The target is a putative pre-16S rRNA nuclease from the Terrabacteria group, possibly a single domain of it.

Target sequence: MIYLGLDLGSKTLGISISDRTSTIATSLDVIRYKDYDDLLESLSKIVIERKVDSFVLGNPINLDGSLSKRSEETFKFKKLLEEKFSKDVYMQDERLSTVEAERILISNDTKRKNRKKVIDKVAATIILQGYLDRSNNEK

Starting binder: QEIFEIIFYILLRLYAFVRRILYRYEKYSKSGESVKVIKILRAILRILIILIILLLELIEELEEQ

Predicted complex (target, then binder):
């Protein structure tokens, strides 16, 4: 079963993909988008090309475990994915993914060309790998 | 290079493992000793995610060459 891992940002979507055995997550891409229609069209190409079976969408909760404003927007996106693709969308709760790491790297003058793109890819990969590991342990 | 990709995968699995332990402590433990463990686990996760980001940056730079 091939899963697509998604980390929804305000202007970007980080994307990871599983292998066919649903064991290993790898970084795939980052899509920059202006609206959800454009984003869903871009995703449709990946879903068809890579024969994706299901989605894993990161749910960014606050450090205290409460739902964030981003979590509410993320649930709206979940419904759009379900409607567009008629595929299951699994939510993976996560806290403090990469924001603090980005601040530390910047504050220590460690700047790189594609830092933000790499961070978004890592976030999507962590989300998917966390889901795959938990899912395989429950079987 | 293949060795860096293997290290990247290992760090990812370690991150997921530590994150799972932290989640259990945050959900089920309320003692003062649990607060200290939670702080240590969060520090470990911070270090791991920084290493993962830096390693992926390195892997992608090497692929561009």
């Amino acid at each position: 079963m091939i899963y697509l891992g998604l980390d929804l940002g305000s202007k970007t979507l980080g994307i990871s993909i599983s292998d066919r055995t649903s064991t290993i997550a790898t970084s795939l891409d980052v899509i920059r988008y202006k609206d959800y229609d454009d984003l869903l069209e871009s995703l449709s190409k990946i879903v068809i090309e890579r024969k994706v079976d299901s989605f894993v969408l990161g749910n960014p909760i606050n450090l205290d475990g409460s739902l964030s404003k981003r979590s509410e927007e993320t649930f709206k996106f979940k419904k759009l994915l379900e409607e567009k693709f008629s595929k299951d969308v699994y939510m993976q709760d996560e806290r403090l993914s990469t924001v603090e790491a980005e601040r530390i790297l910047i504050s220590n003058d460690t700047k790189r060309k594609n830092r933000k793109k790499v961070i978004d890819k890592v976030a999507a990969t962590i989300i998917l790998q966390g889901y795959l590991d938990r899912s395989n342990n429950e079987k | 290079q293949e060795i860096f990709e293997i290290i990247f995968y290992i760090l990812l699995r370690l991150y997921a493992f530590v994150r799972r332990i932290l989640y259990r402590y945050e959900k089920y433990s309320k003692s003062g000793e649990s607060v200290k463990v939670i702080k240590i686990l969060r520090a470990i996760l911070r270090i791991l995610i920084i290493l993962i980001i830096l390693l992926l940056e390195l892997i992608e730079e090497l692929e561009e060459q």

The binder lays two helices against a largely helical site. Target I24, V118, V122 and I126 offer nonpolar surface, while R95, R112, R115, K121 and D133 supply charges. All structures and binding effects here are computed, and none is measured.

## Variant 1: Y9S

Binder Y9, in helix 1, packs against target I24. Serine scores below the starting design. It makes no lasting contact, and binder R13 and E26 lose interactions with target D133 and R95. The larger side chain probably helps seat the helix, and Y9 stays.

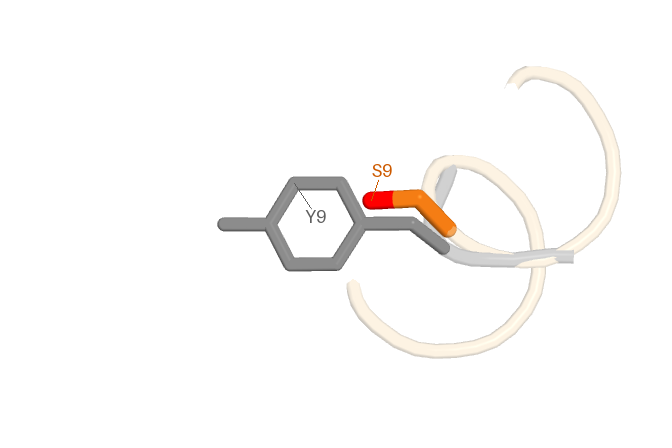
Y9S, with the old binder overlaid on the new pose, the old side chain gray and the new one orange; target residues, blue elsewhere, are too distant to appear. Throughout, dashed lines are the polar contacts of just the one model drawn; the text follows the consensus of the predictions, so the two can differ.

## Variant 2: A16N

Binder A16, in helix 1, only grazes target D133. Asparagine is predicted to strengthen binding greatly and is carried forward. N16 hydrogen-bonds to the backbone of target I126, and binder Y9 and L12 now reach target Q129. The amide likely provides an anchor that a methyl group cannot.

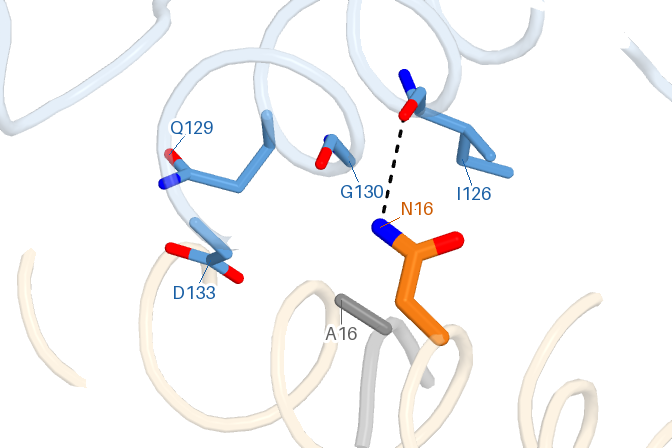
A16N near target I126, Q129, G130 and D133.

## Variant 3: R19E

Binder R19, in helix 1, lies against target R95. Glutamate ranks far lower than the best design so far and is not adopted. No reliable pose emerges, although opposite charges should attract; the contacts offer no explanation.

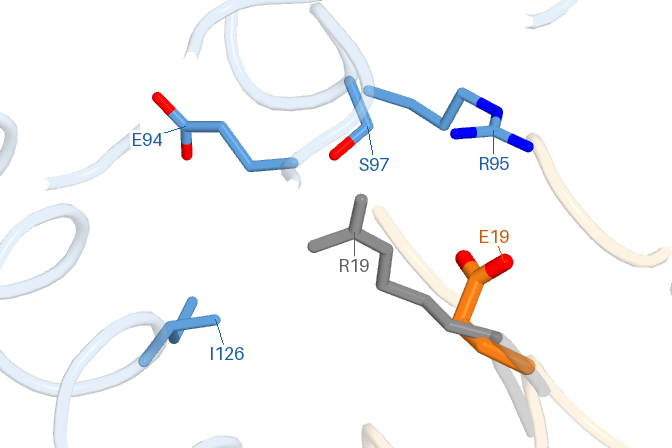
R19E overlaid on the earlier pose, near target E94, R95, S97 and I126.

## Variant 4: R19E/I50R/L56Q

R19E returns with two mutations in helix 2, where I50 touches target I104 and L56 touches target S27, V118 and V122. Predicted binding is stronger, and all three are kept.

E19 forms a salt bridge with target R95, and R50 with target E102. Q56 hydrogen-bonds to target S27 while still packing on V118 and V122. The new polar pairings plausibly help, but none can be credited alone. Evidently the effect of E19 depends on the accompanying mutations.

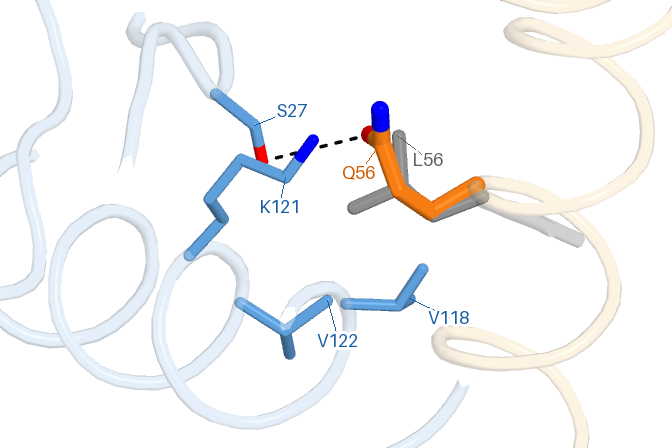
L56Q beside target S27, V118, K121 and V122.

## Variant 5: L12V

In helix 1, L12 contacts target T125, I126 and Q129. Valine scores above the best design so far and is retained. It gives up T125 but keeps the others. A shorter side chain may fit more comfortably, though the contacts do not establish why.

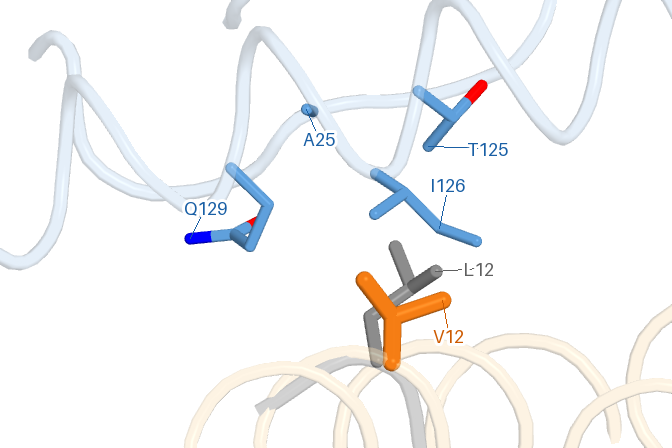
L12V among target A25, T125, I126 and Q129.

## Variant 6: E60W

Binder E60, late in helix 2, forms a salt bridge with target K121. Tryptophan is computed to be strongly unfavorable, so E60 remains. The ring packs on target N114, K117 and V118, but this apparently cannot replace the charge pair.

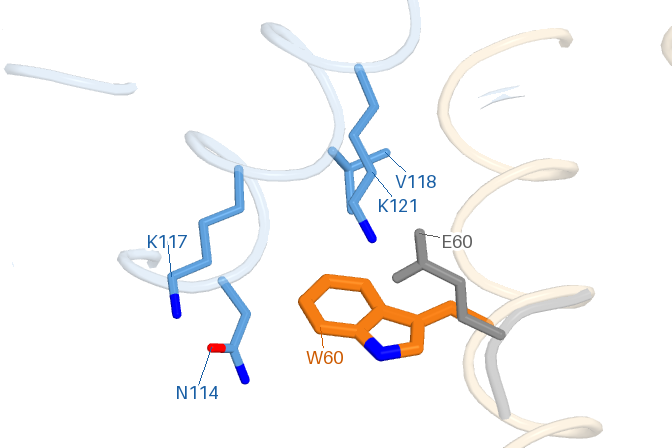
E60W near target N114, K117, V118 and K121.

## Variant 7: R46K

Binder R46, in helix 2, now only brushes target T98. Lysine ranks about level with the best design so far and is not adopted. It keeps both the positive charge and the marginal contact, which probably explains the indifference.

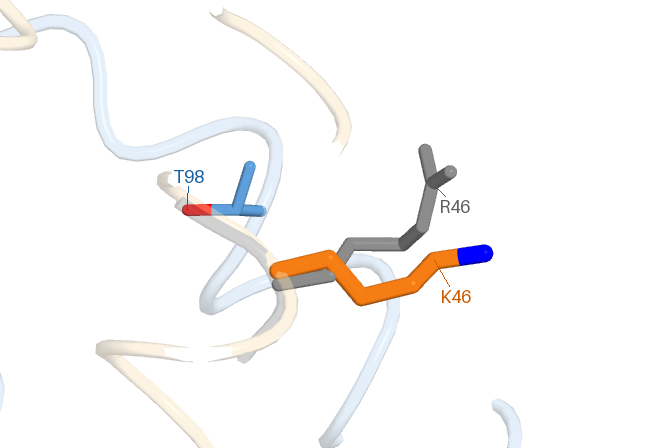
R46K beside target T98.

## Variant 8: R13Y/Y15F/L45S

In helix 1, R13 packs on target Q129 and pairs with D133, while Y15 rests on target I126. In helix 2, L45 skims target T98. The combination scores far below the best design so far and is dropped. It has no dependable pose. Removing the R13 charge is a plausible cause, but the other mutations may contribute.

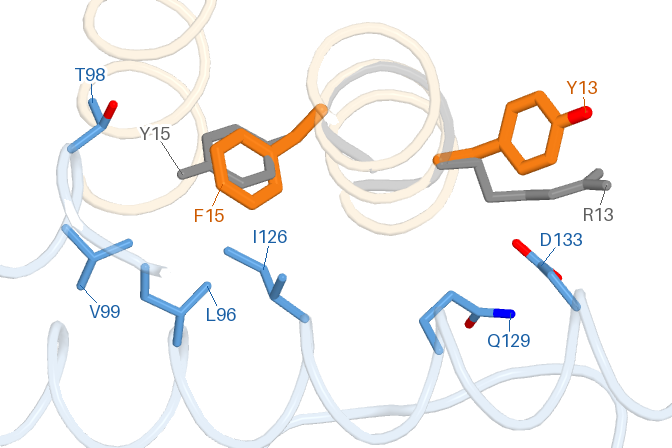
Y15F and R13Y overlaid on the earlier pose, near target L96, V99, I126, Q129 and D133.

## Variant 9: K27S

Binder K27, in helix 1, makes glancing contact with target loop residue D64. With serine, predicted binding is essentially unchanged, and K27 stays. The serine has no steady partner, suggesting that this position contributes little.

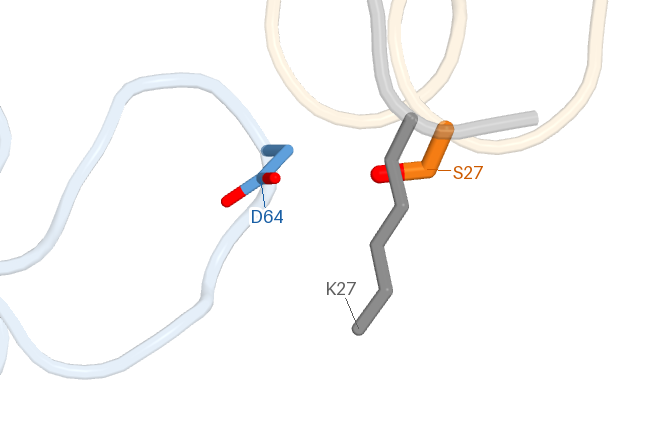
K27S near target D64.

## Variant 10: R13P/E19R/E26M

All three original residues form salt bridges from helix 1: R13 with target D133, and E19 and E26 with target R95. The variant ranks far lower and is discarded. Its placement on the target is uncertain. Lost charge pairs could be responsible, as could proline disrupting the helix.

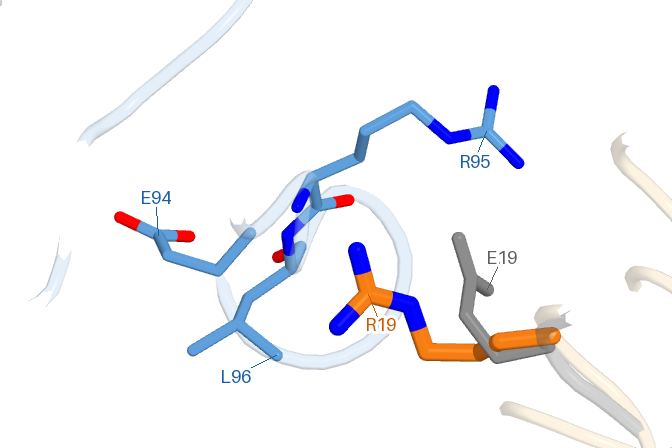
E19R overlaid on the earlier pose, near target E94, R95 and L96.

## Variant 11: R46K/I49F/E61F

In helix 2, R46 grazes target T98, I49 packs on target T98 and V99, and E61 has no steady partner. Together the mutations are predicted to strengthen binding, and all are carried forward.

F49 spans target V99, R103, I106 and I126. K46 packs on target E102, while binder R50 shifts from that residue to I106. F61 remains unengaged. The ring's broader packing is an attractive explanation, especially as R46K alone changed little, but no variant isolates it.

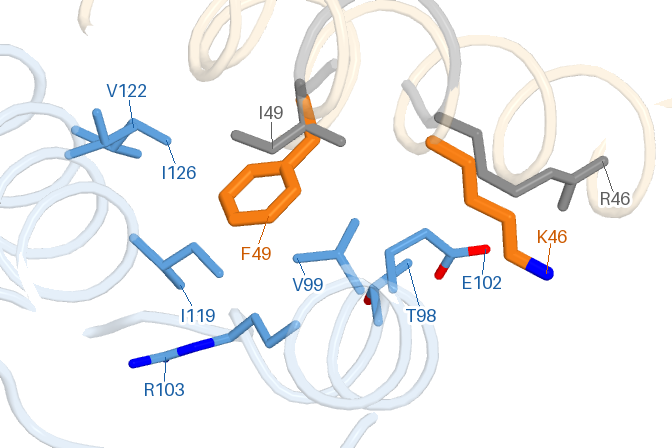
I49F and R46K near target V99, E102, R103 and I126.

## Variant 12: Y15H/E19R/E60R

Binder Y15 covers target L96, V99 and I126, while E19 and E60 pair with target R95 and K121. Predicted binding is much weaker, and the mutations are rejected. H15 retains only I126, R19 hardly meets the target, and R60 puts a positive charge beside K121. Reduced packing and reversed charges probably share the blame.

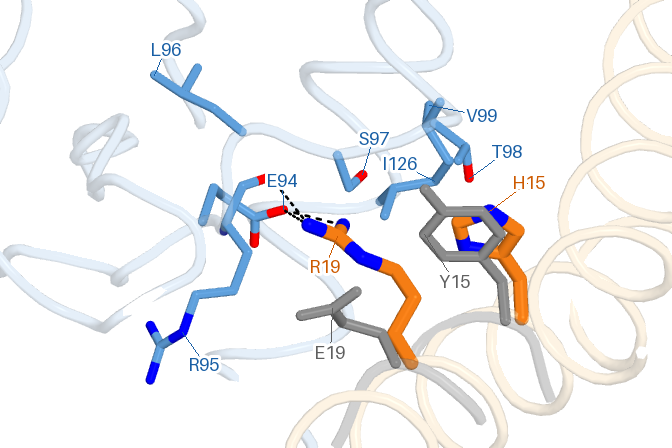
E19R and Y15H near target R95, L96, V99 and I126.

## Variant 13: R13H/K27R/F49R

Binder R13 engages target Q129 and D133, K27 brushes target D64, and F49 covers the patch around target V99 and I126. The variant scores far below the best design so far and is set aside. No trustworthy pose results. Histidine is shorter than arginine and mostly neutral, and R49 would bring charge to a largely nonpolar patch; either could matter.

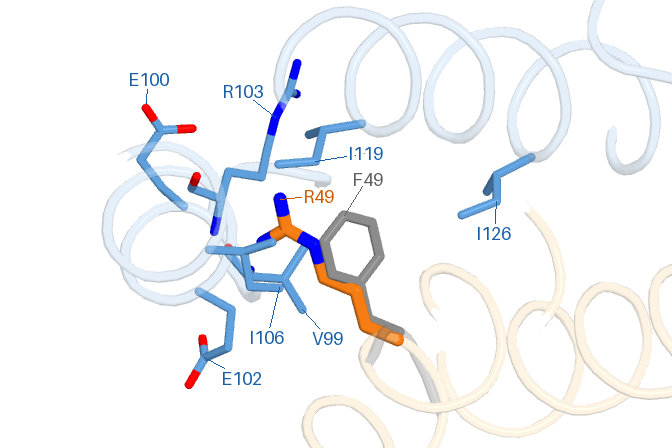
F49R overlaid on the earlier pose, near target V99, R103, I106 and I126.

## Variant 14: Y9R/I53L/E60D

Binder Y9 touches target I24 and Q129, I53 in helix 2 packs on target V118, I119 and V122, and E60 pairs with target K121. This set is computed to be unfavorable and is not kept.

L53 and D60 preserve their predecessors' partners, but R9 loses Q129. Binder Y15, K46 and F49 also lose contact with target V99, E102 and R103, respectively. Despite new contacts from binder R13 and R50, the interface may sit less snugly.

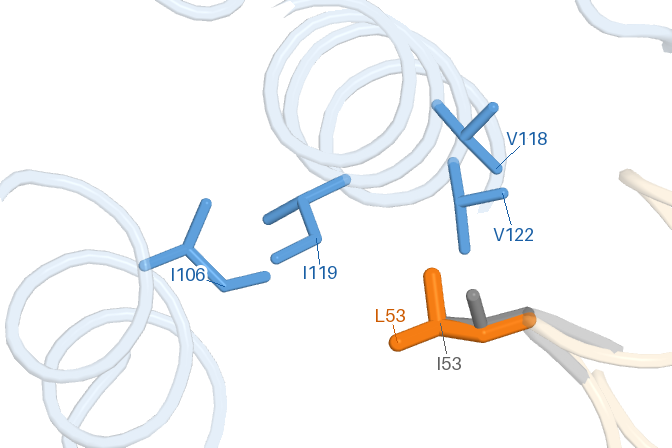
I53L against target I106, V118, I119 and V122.

## Variant 15: R13H/L22D/R50N

Binder R13 pairs with target D133, L22 in helix 1 skims target R95 and T98, and R50 lies on target I106. The combination ranks far lower and is abandoned. As with every variant replacing R13, the pose is unresolved. This implicates the arginine, although it is never mutated alone.

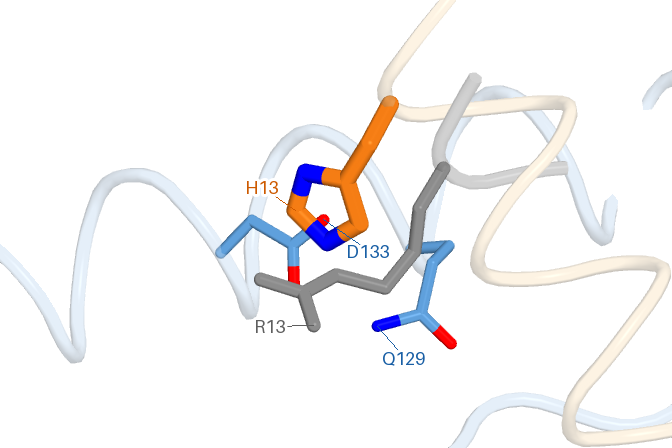
R13H overlaid on the earlier pose, near target Q129 and D133.

## Variant 16: Y23S

Binder Y23, in helix 1, packs against target loop residues G65 and R95. Serine is predicted to weaken binding sharply, so Y23 stays. No convincing pose is found, suggesting that the ring braces the binder against these loops.

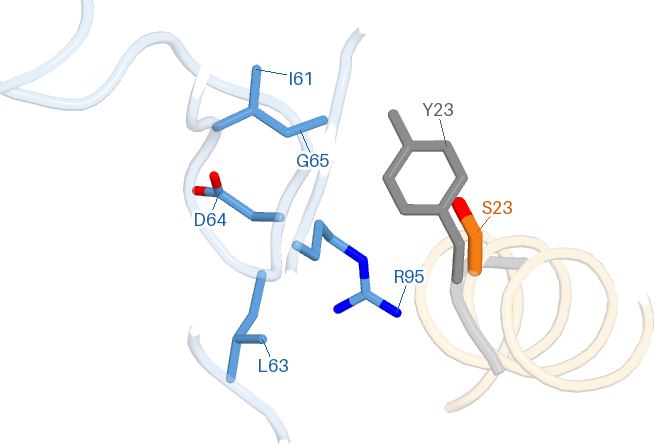
Y23S overlaid on the earlier pose, near target I61, L63, D64, G65 and R95.

## What the predictions favor

The best design overall is variant 11, carrying L12V/A16N/R19E/R46K/I49F/I50R/L56Q/E61F. It ranks far above the start, with a confidently modelled interface.

Final binder: QEIFEIIFYILVRLYNFVERILYRYEKYSKSGESVKVIKILRAILKILFRLIILLQELIEFLEEQ

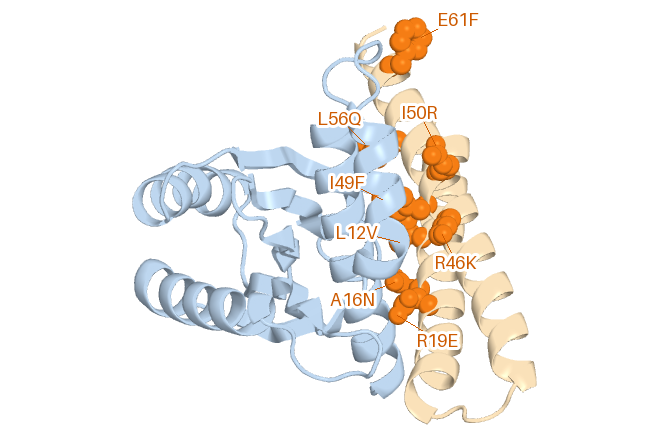
The final complex, with the target pale blue, the binder pale orange and mutated side chains as orange spheres.

On binder helix 1, the predictions favor an amide at 16 for the backbone of target I126, a compact valine at 12, and tyrosines at 9 and 23 for target I24 and the G65/R95 loops. Less directly, they support nonpolar packing from binder Y15 and F49 around target V99 and I126, and from binder I53 against target V118, I119 and V122.

Around this core, the favored design matches charges: binder R13 to target D133, E19 and E26 to target R95, E57 to target R112 and R115, and E60 to target K121. E19 is favored only alongside I50R/L56Q, whereas binder positions 27 and 46 tolerate the single substitutions tried. The predictions argue against shrinking Y9 or Y23 to serine, giving up the acid at 60, and, more tentatively, replacing R13.